The target was HspQ, a bacterial heat shock protein, and the chain I worked from was this: MKTAKFAIGQVVRHRLFSFRGIIFDVDPQFANTEEWYQSIPAEVRPNKDQPFYHLLAENSETEYIAYVSEQNLLEDDSDEPVRHPQIRDLFDRRPDGHYEPKRQSRH
The binder was a nanobody, numbered straight along the chain, and it began as this: QVQLQESGGGLVEAGGSLRLSCLGSGLTAAIFTMGWFRQAPGKEREFVASIDRILGLTNYADSVKGRFTISRDNAKNTVYLQMSSLKPEDTAVYYCAGNLYDGRRVWGQGTQVTVSS

A model of the two together, with the target as the first chain:
């Protein structure tokens, strides 16, 4: 049984492409549509049987939401904060640069 | 190949409303997040709103919160921007945009919105 390699709030970067982001959700295995999966060129298409991560992502031009397989993610060791407008809604940034999910009232 | 085409721009009086549409063609399922940007004469292009394909998570620039609403119809490969309470400072060319699996950005041609006082 595979354990997810990365955690919610962790900053990661794409192994092949020039973008990075903060993980805000994790699927234990591929959960998007077959149409989306087949839209990825076959030579870079990831295996479905692994964790897939939802990222508040950025690249040099813009911020967006990305969906990335575990095999394509690396830790991002930079000190630079991720500049996604939704980070403020979902996370608090600690003084050490880590992102912690915001508490929600359960009552 | 993914292509985006905007429509619905035009001239409207201040306080009025417009609905912009962005129709995707080609492999539009490949675009995970779609959004709207705008550029007024002599200014840099700025973010307006975005919506993701899976969770429907929306985001808005502070300048349009409460006045603009982004929505989507995945069956029609279309994203909408409902603009209400329009102001002269909303005058701009509005661009639809999305991001592919590899982070590349795709832009539409733009549609002019002019808000008269």
């Amino acid at each position: 049984m595979k354990t997810a390699k990365f955690a919610i709030g962790q900053v990661v970067r794409h192994r092949l492409f020039s973008f990075r982001g903060i993980i805000f959700d994790v699927d234990p295995q591929f959960a998007n549509t077959e149409e989306w999966y087949q839209s990825i060129p076959a030579e870079v298409r990831p295996n479905k049987d692994q964790p897939f991560y939802h990222l508040l992502a950025e690249n040099s031009e813009t911020e967006y939401i990305a969906y990335v397989s575990e095999q394509n993610l690396l830790e991002d060791d930079s000190d630079e904060p991720v500049r996604h407008p939704q980070i403020r809604d979902l996370f608090d940034r600690r003084p050490d640069g880590h992102y912690e999910p915001k508490r929600q009232s359960r009552h | 190949q993914v292509q985006l085409q905007e429509s619905g721009g035009g001239l409207v009086e201040a306080g009025g409303s417009l609905r912009l549409s962005c129709l995707g063609s080609g492999l539009t399922a490949a675009i995970f997040t779609m959004g709207w940007f705008r550029q007024a004469p002599g200014k840099e292009r700025e973010f307006v709103a975005s919506i993701d394909r899976i969770l429907g998570l929306t985001n808005y620039a502070d300048s349009v919160k409460g006045r603009f609403t982004i929505s989507r119809d995945n069956a029609k490969n279309t994203v909408y921007l409902q603009m209400s309470s329009l102001k002269p400072e909303d005058t701009a060319v509005y661009y639809c945009a999305g991001n592919l699996y590899d982070g590349r950005r795709v832009w539409g041609q733009g549609t002019q919105v002019t808000v008269s006082s």

Let me start with the site. On the target, a strand running through Y64, I65, A66 and Y67 lay beside loops carrying F17, I40, P41, N59 and T62, with F24 and H54 close by. It was a largely greasy, aromatic surface with polar groups scattered through it. The starting nanobody set F32 against I65, A66 and Y67, while T33 hydrogen-bonded to the backbone of I65. D52 sat against I65, and I54 against N32 and H54. From the third loop, N99 met Y64, Y101 met F17, I40 and P41, and R105 hydrogen-bonded to T62. Everything I describe here, structures and outcomes alike, was a model's prediction and not a laboratory result. Each mutant was compared with the incumbent, the best design up to that point.

Checked in silico, the mutant carrying D52R and R105M looked like a binder downgrade. D52 had rested on the target's I65, and R105 had hydrogen-bonded to T62. The model could not place either new side chain dependably. Methionine cannot replace arginine's hydrogen bond, which may have contributed, but the two replacements were never separated here. The starting design remained the incumbent.

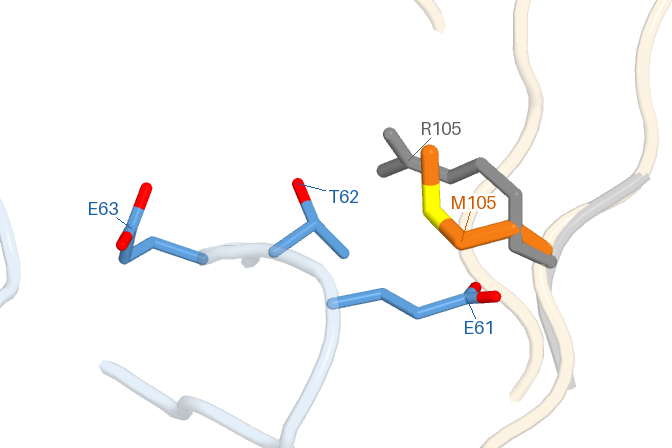
Close-up of R105M laid onto the earlier design's pose, with the old side chain in gray, the new one in orange and the target's E61, T62 and E63 in blue. In every panel, a dashed line is a polar contact in that particular model; some don't hold up in repeat predictions, and the text doesn't count them.

Judged against the incumbent, the mutant with D52R and N99P was predicted to confer diminished binding to the target. D52 again gave up its place beside I65, and N99 had been sitting against Y64. Neither replacement was placed with any confidence. Proline is a rigid stand-in for asparagine and lacks its polar side chain, so it may have suited this spot poorly, though D52R could equally have been to blame. The incumbent was unchanged.

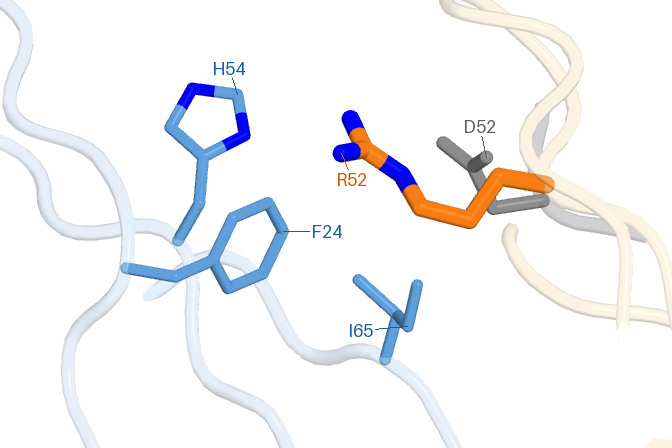
Close-up of D52R laid onto the earlier design's pose, with the target's F24, H54 and I65.

Binding after F32V and R105T was predicted to be far better than that of the incumbent. V32 gave up I65, A66 and Y67 and touched W36 instead. T105 kept the hydrogen bond to T62 and added one to N59. Elsewhere, N99 gained a hydrogen bond to T62, W107 gained one to E61, and F37 came up against T62. My inference is that a small polar side chain suited the N59 and T62 corner, although the pair was scored together. Both replacements were carried forward.

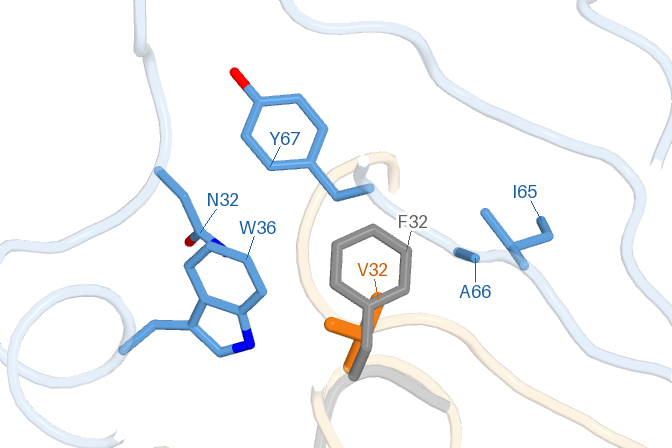
Close-up of F32V, with the target's N32, W36, I65, A66 and Y67.

Checked in silico, the mutant combining N99L and Y101P looked like a large binder downgrade. N99 had been hydrogen-bonding to T62 and lying against Y64, while Y101 had covered F17, I40 and P41. The model found no dependable position for L99 or P101. Leucine cannot make that hydrogen bond and proline has no aromatic ring, so either loss might have mattered. The incumbent, with V32 and T105, stood.

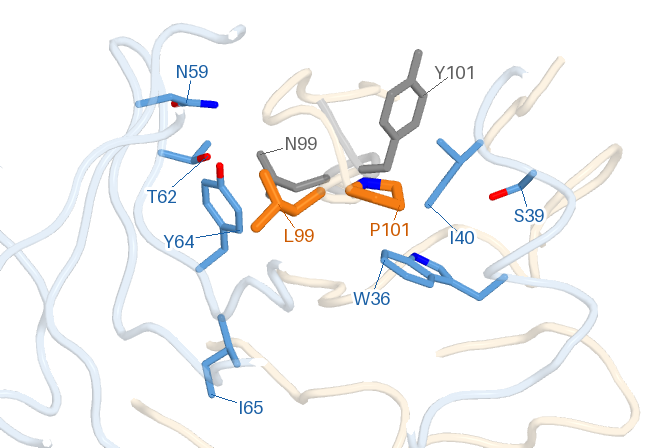
Close-up of Y101P and N99L laid onto the earlier design's pose, with the target's W36, S39, I40, N59, T62, Y64 and I65.

Judged against the incumbent, the mutant with D52I and D102L was predicted to confer much diminished binding to the target. D52 had touched I65 and D102 had touched F17, and neither new side chain could be placed reliably. Both replacements were greasy side chains next to greasy target residues, so the contacts did not explain the size of the drop. Nothing was carried forward.

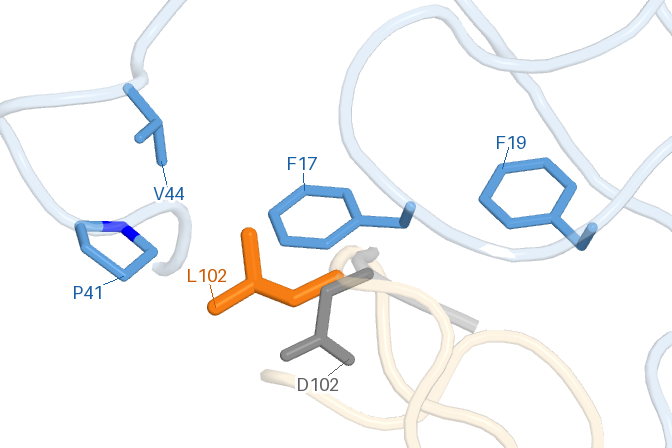
Close-up of D102L, with the target's F17, F19, P41 and V44.

Binding after D52Y, a single replacement, was predicted to be better than that of the incumbent. D52 had only rested on I65. Y52 kept that contact, lay against H54 as well and hydrogen-bonded to it. There was a small cost, as L57 lost I65 and N59 lost P85. Tyrosine is larger than aspartate and brings both an aromatic ring and a hydroxyl, which plausibly suited this mix of greasy and polar neighbors. Y52 joined the incumbent.

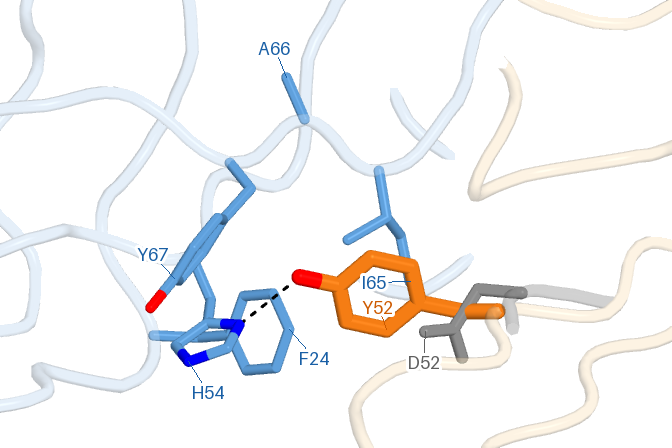
Close-up of D52Y, with the target's F24, H54, I65, A66 and Y67.

Checked in silico, the mutant carrying L27S and I54A looked like a binder downgrade. L27 had been against S39, and S27 held no lasting contact with the target. I54 had been against N32, H54 and Y67, whereas A54 only grazed N32 and H54. V32 also came away from W36. Both new side chains were smaller, which probably left less surface covered, but I can't divide the loss between them. The incumbent stayed as it was.

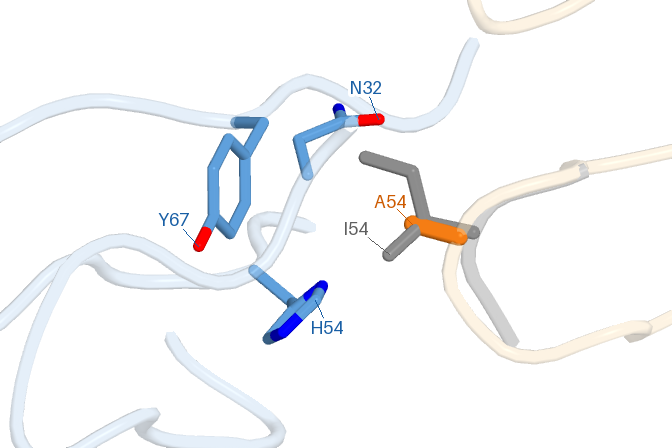
Close-up of I54A, with the target's N32, H54 and Y67.

Judged against the incumbent, the mutant with V32I and N99S was predicted to confer diminished binding to the target. I32 kept W36 and added Y67, and Y52 picked up F24. On the other side, S99 held on to Y64 but lost the hydrogen bond to T62, and T105 lost its bond to N59. The missing polar contacts may have outweighed the added greasy ones, though the pair was not separated. V32 and N99 were retained.

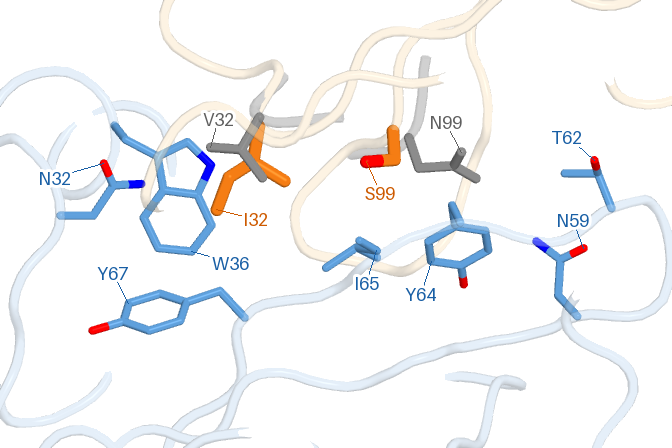
Close-up of V32I and N99S, with the target's N32, W36, N59, T62, Y64, I65 and Y67.

Binding after V32F and R53L was predicted to be far better than that of the incumbent. This put the starting residue back at position 32, now in a changed setting. V32 had met only W36, while F32 reached F19, W36, Y64, A66 and Y67. A30 moved against W36 and I40 and formed a backbone-to-backbone hydrogen bond with S39. In exchange, L27 lost S39, A29 lost E35, and A30's backbone gave up its bond to W36. Position 53 had no lasting contact before or after, so the broad aromatic ring at 32 looked the likelier source, without proof. Both replacements were carried forward.

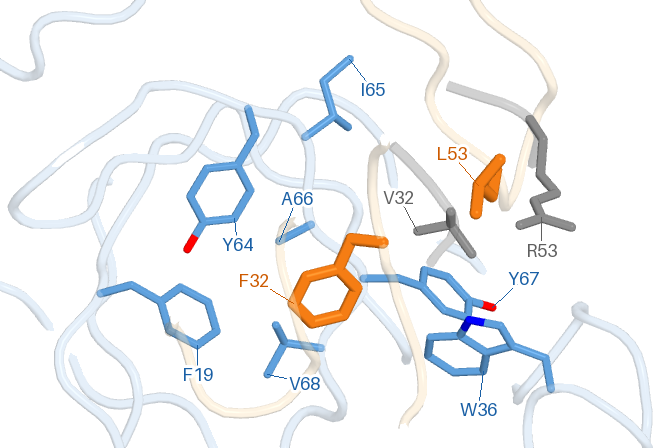
Close-up of V32F and R53L, with the target's F19, W36, Y64, I65, A66, Y67 and V68.

Checked in silico, the G103L mutant looked like a large binder downgrade. G103 had offered only a backbone hydrogen bond to N59. L103 kept that bond, added another to Y64 and lay against H14 and F19, yet the whole binder shifted, and A30 lost W36, I40 and S39. Since glycine has no side chain, the added bulk probably forced the move. G103 remained in the incumbent.

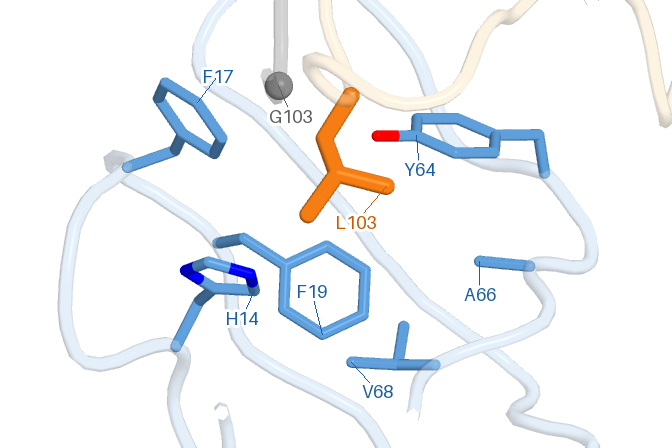
Close-up of G103L, with the target's H14, F17, F19, Y64, A66 and V68.

Judged against the incumbent, the T33V mutant was predicted to confer much diminished binding to the target. T33 had lain against Y64 while its side chain hydrogen-bonded to the backbone of I65. V33 could not be placed with confidence. Valine is close to threonine in size but has no hydroxyl, so the lost hydrogen bond was the natural suspect. As a single replacement, this one spoke directly for position 33, and T33 stayed.

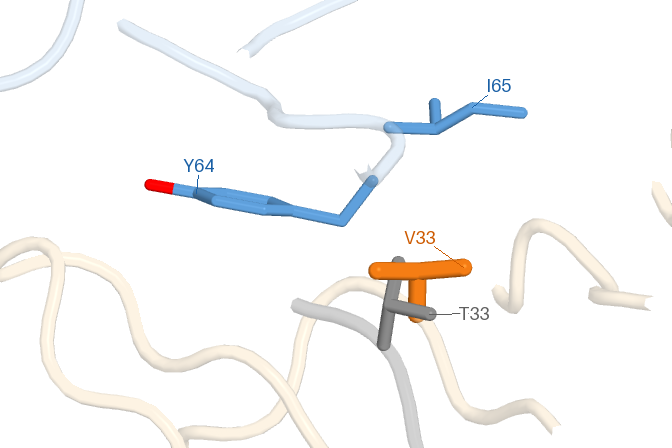
Close-up of T33V, with the target's Y64 and I65.

Binding after T105G was predicted to be far worse than that of the incumbent. T105 had hydrogen-bonded to N59 and T62 and sat against E61. G105 kept no lasting contact. W107 lost its hydrogen bond to E61 and A30 lost its bond to S39, while Y101 merely gained I40. Glycine has no side chain with which to replace threonine's polar contacts, and that fitted the result. T105 was kept.

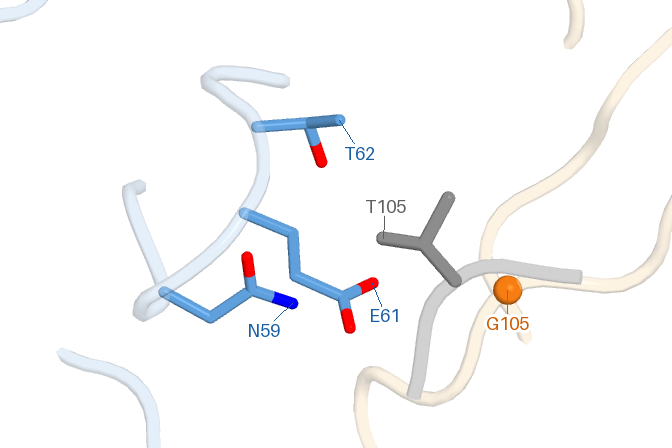
Close-up of T105G, with the target's N59, E61 and T62.

Checked in silico, the mutant joining Y52F and G103E looked like a large binder downgrade. By this stage Y52 was hydrogen-bonding to H54 and to the backbone of A66, with H54, I65 and A66 packed around it. G103 still gave its backbone bond to N59. Neither new side chain settled into a dependable position. Phenylalanine lacks the hydroxyl, and glutamate adds bulk and charge, so either could have done the harm. The incumbent held.

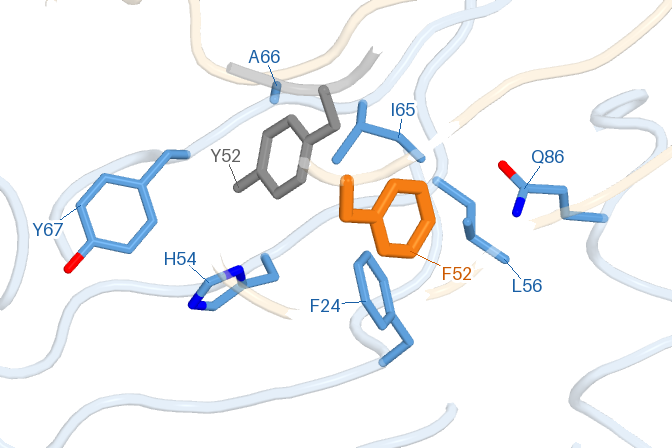
Close-up of Y52F, with the target's F24, H54, L56, I65, A66, Y67 and Q86.

Judged against the incumbent, the mutant with I54S and D102N was predicted to confer diminished binding to the target. I54 had been buried among N32, W36 and Y67, and S54 only brushed N32 and H54. N102 kept the same contact with F17 that D102 had made. A30 lost its backbone bond to S39. Serine is smaller and more polar than isoleucine, so it probably suited that greasy spot less well, though D102N was not ruled out. Neither replacement was adopted.

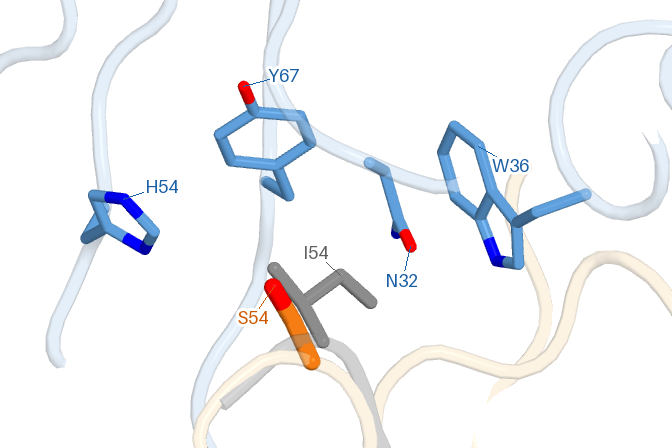
Close-up of I54S, with the target's N32, W36, H54 and Y67.

Binding after Y52H and Y101F was predicted to be far worse than that of the incumbent. H52 hydrogen-bonded to the backbone of I65 and touched that residue, but lost H54 and A66. F101 stayed against F17 and P41, exchanging V44 for I40. A30 lost both S39 and I40. Histidine is smaller than tyrosine, which may explain the thinner contact at 52, but F101's share in the drop was unresolved. Both tyrosines stayed.

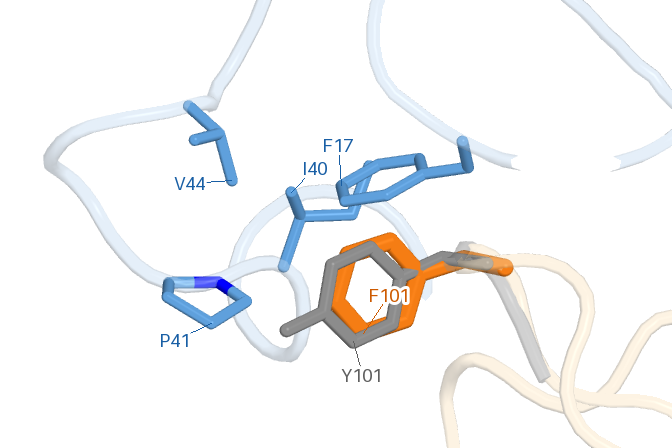
Close-up of Y101F, with the target's F17, I40, P41 and V44.

Checked in silico, the mutant with Y52M and G103I looked like a large binder downgrade. Y52's two hydrogen bonds and its contacts with H54, I65 and A66 were at stake, along with G103's backbone bond to N59. The model placed neither replacement reliably. Methionine has no hydroxyl or aromatic ring, and isoleucine adds bulk where glycine had none, so both were plausible causes. The incumbent was unchanged.

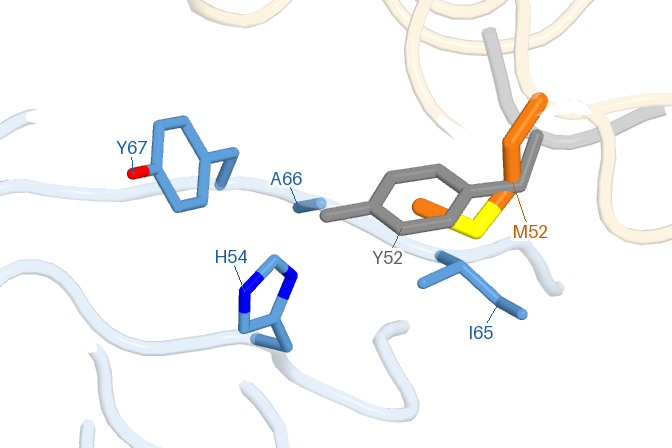
Close-up of Y52M laid onto the earlier design's pose, with the target's H54, I65, A66 and Y67.

Judged against the incumbent, the mutant with T33K and Y101E was predicted to confer much diminished binding to the target. T33 had been against Y64 and bonded to the backbone of I65, and Y101 had covered F17, P41 and V44. No trustworthy position emerged for K33 or E101. Each replacement put a charge beside greasy target residues, a likely mismatch, but their effects could not be told apart. T33 and Y101 were kept.

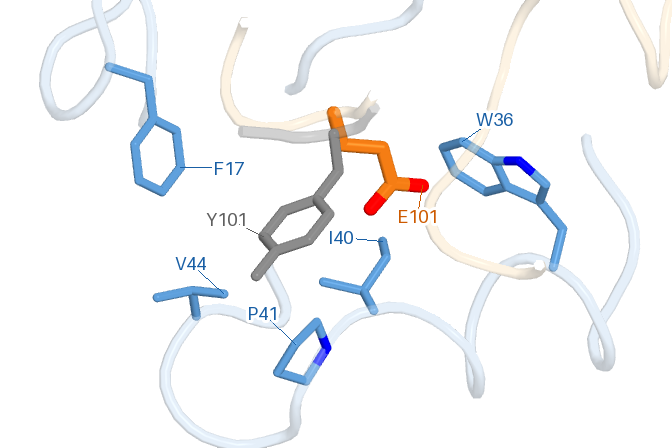
Close-up of Y101E laid onto the earlier design's pose, with the target's F17, W36, I40, P41 and V44.

Binding after Y52F and I54V was predicted to be far worse than that of the incumbent. F52 still lay against I65 and A66 and added Y67, but it lost H54 and both hydrogen bonds. V54 kept N32 and Y67 and lost W36. The missing hydroxyl at 52 was a reasonable explanation, with the smaller side chain at 54 perhaps adding to it. Neither was carried forward.

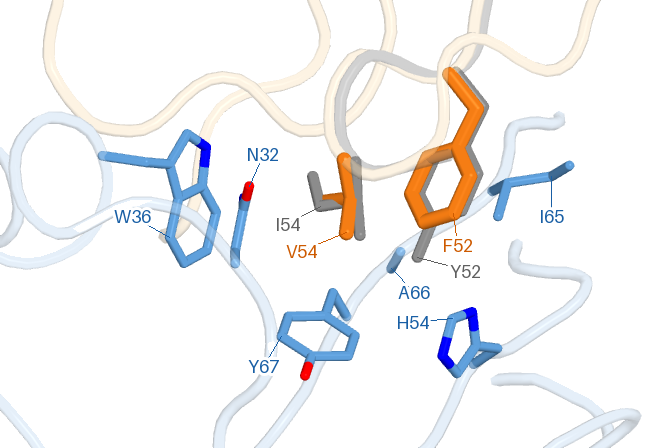
Close-up of Y52F and I54V, with the target's N32, W36, H54, I65, A66 and Y67.

So the overall best was the design that had emerged from V32F and R53L. It differed from the start at three positions, D52Y, R53L and R105T, and was predicted to bind far better than the starting design. Its sequence was this: QVQLQESGGGLVEAGGSLRLSCLGSGLTAAIFTMGWFRQAPGKEREFVASIYLILGLTNYADSVKGRFTISRDNAKNTVYLQMSSLKPEDTAVYYCAGNLYDGRTVWGQGTQVTVSS

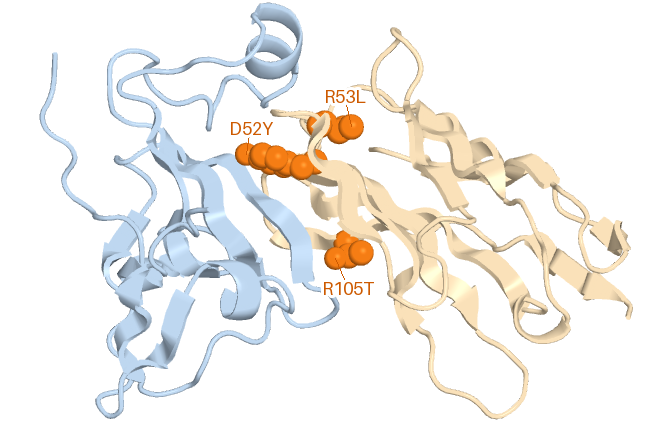
The whole final complex, with the target in pale blue, the binder in pale orange and the side chains that differ from the start as orange spheres.

What, then, did this target want from a binder? The predictions favored an aromatic, hydroxyl-bearing side chain at 52. Tyrosine beat aspartate on its own, and phenylalanine, histidine and methionine all fell short of it, though always with a partner replacement. At 33 they favored threonine, whose hydroxyl met the backbone of I65; valine alone was much worse. At 105 they favored a small polar side chain reaching N59 and T62. Glycine alone failed there, while the gain from arginine to threonine came in company. At 103 they favored glycine, since leucine alone shifted the binder and the bulkier glutamate and isoleucine fared badly in pairs.

The other lessons were softer, because every test came in a pair. Position 32 seemed to want phenylalanine, spread over F19, W36, Y64, A66 and Y67. Position 54 seemed to want isoleucine's full greasy bulk, as alanine, serine and valine all accompanied losses. Asparagine at 99 suited T62 and Y64, and tyrosine at 101 suited F17, P41 and V44. Position 102 stayed open, and so did 53, where leucine was carried along without any lasting contact. On this evidence, the things to avoid were bulk at 103, the loss of the hydroxyl at 33 or of the side chain at 105, and, more tentatively, charge at 33 or 101 and shrinkage at 54.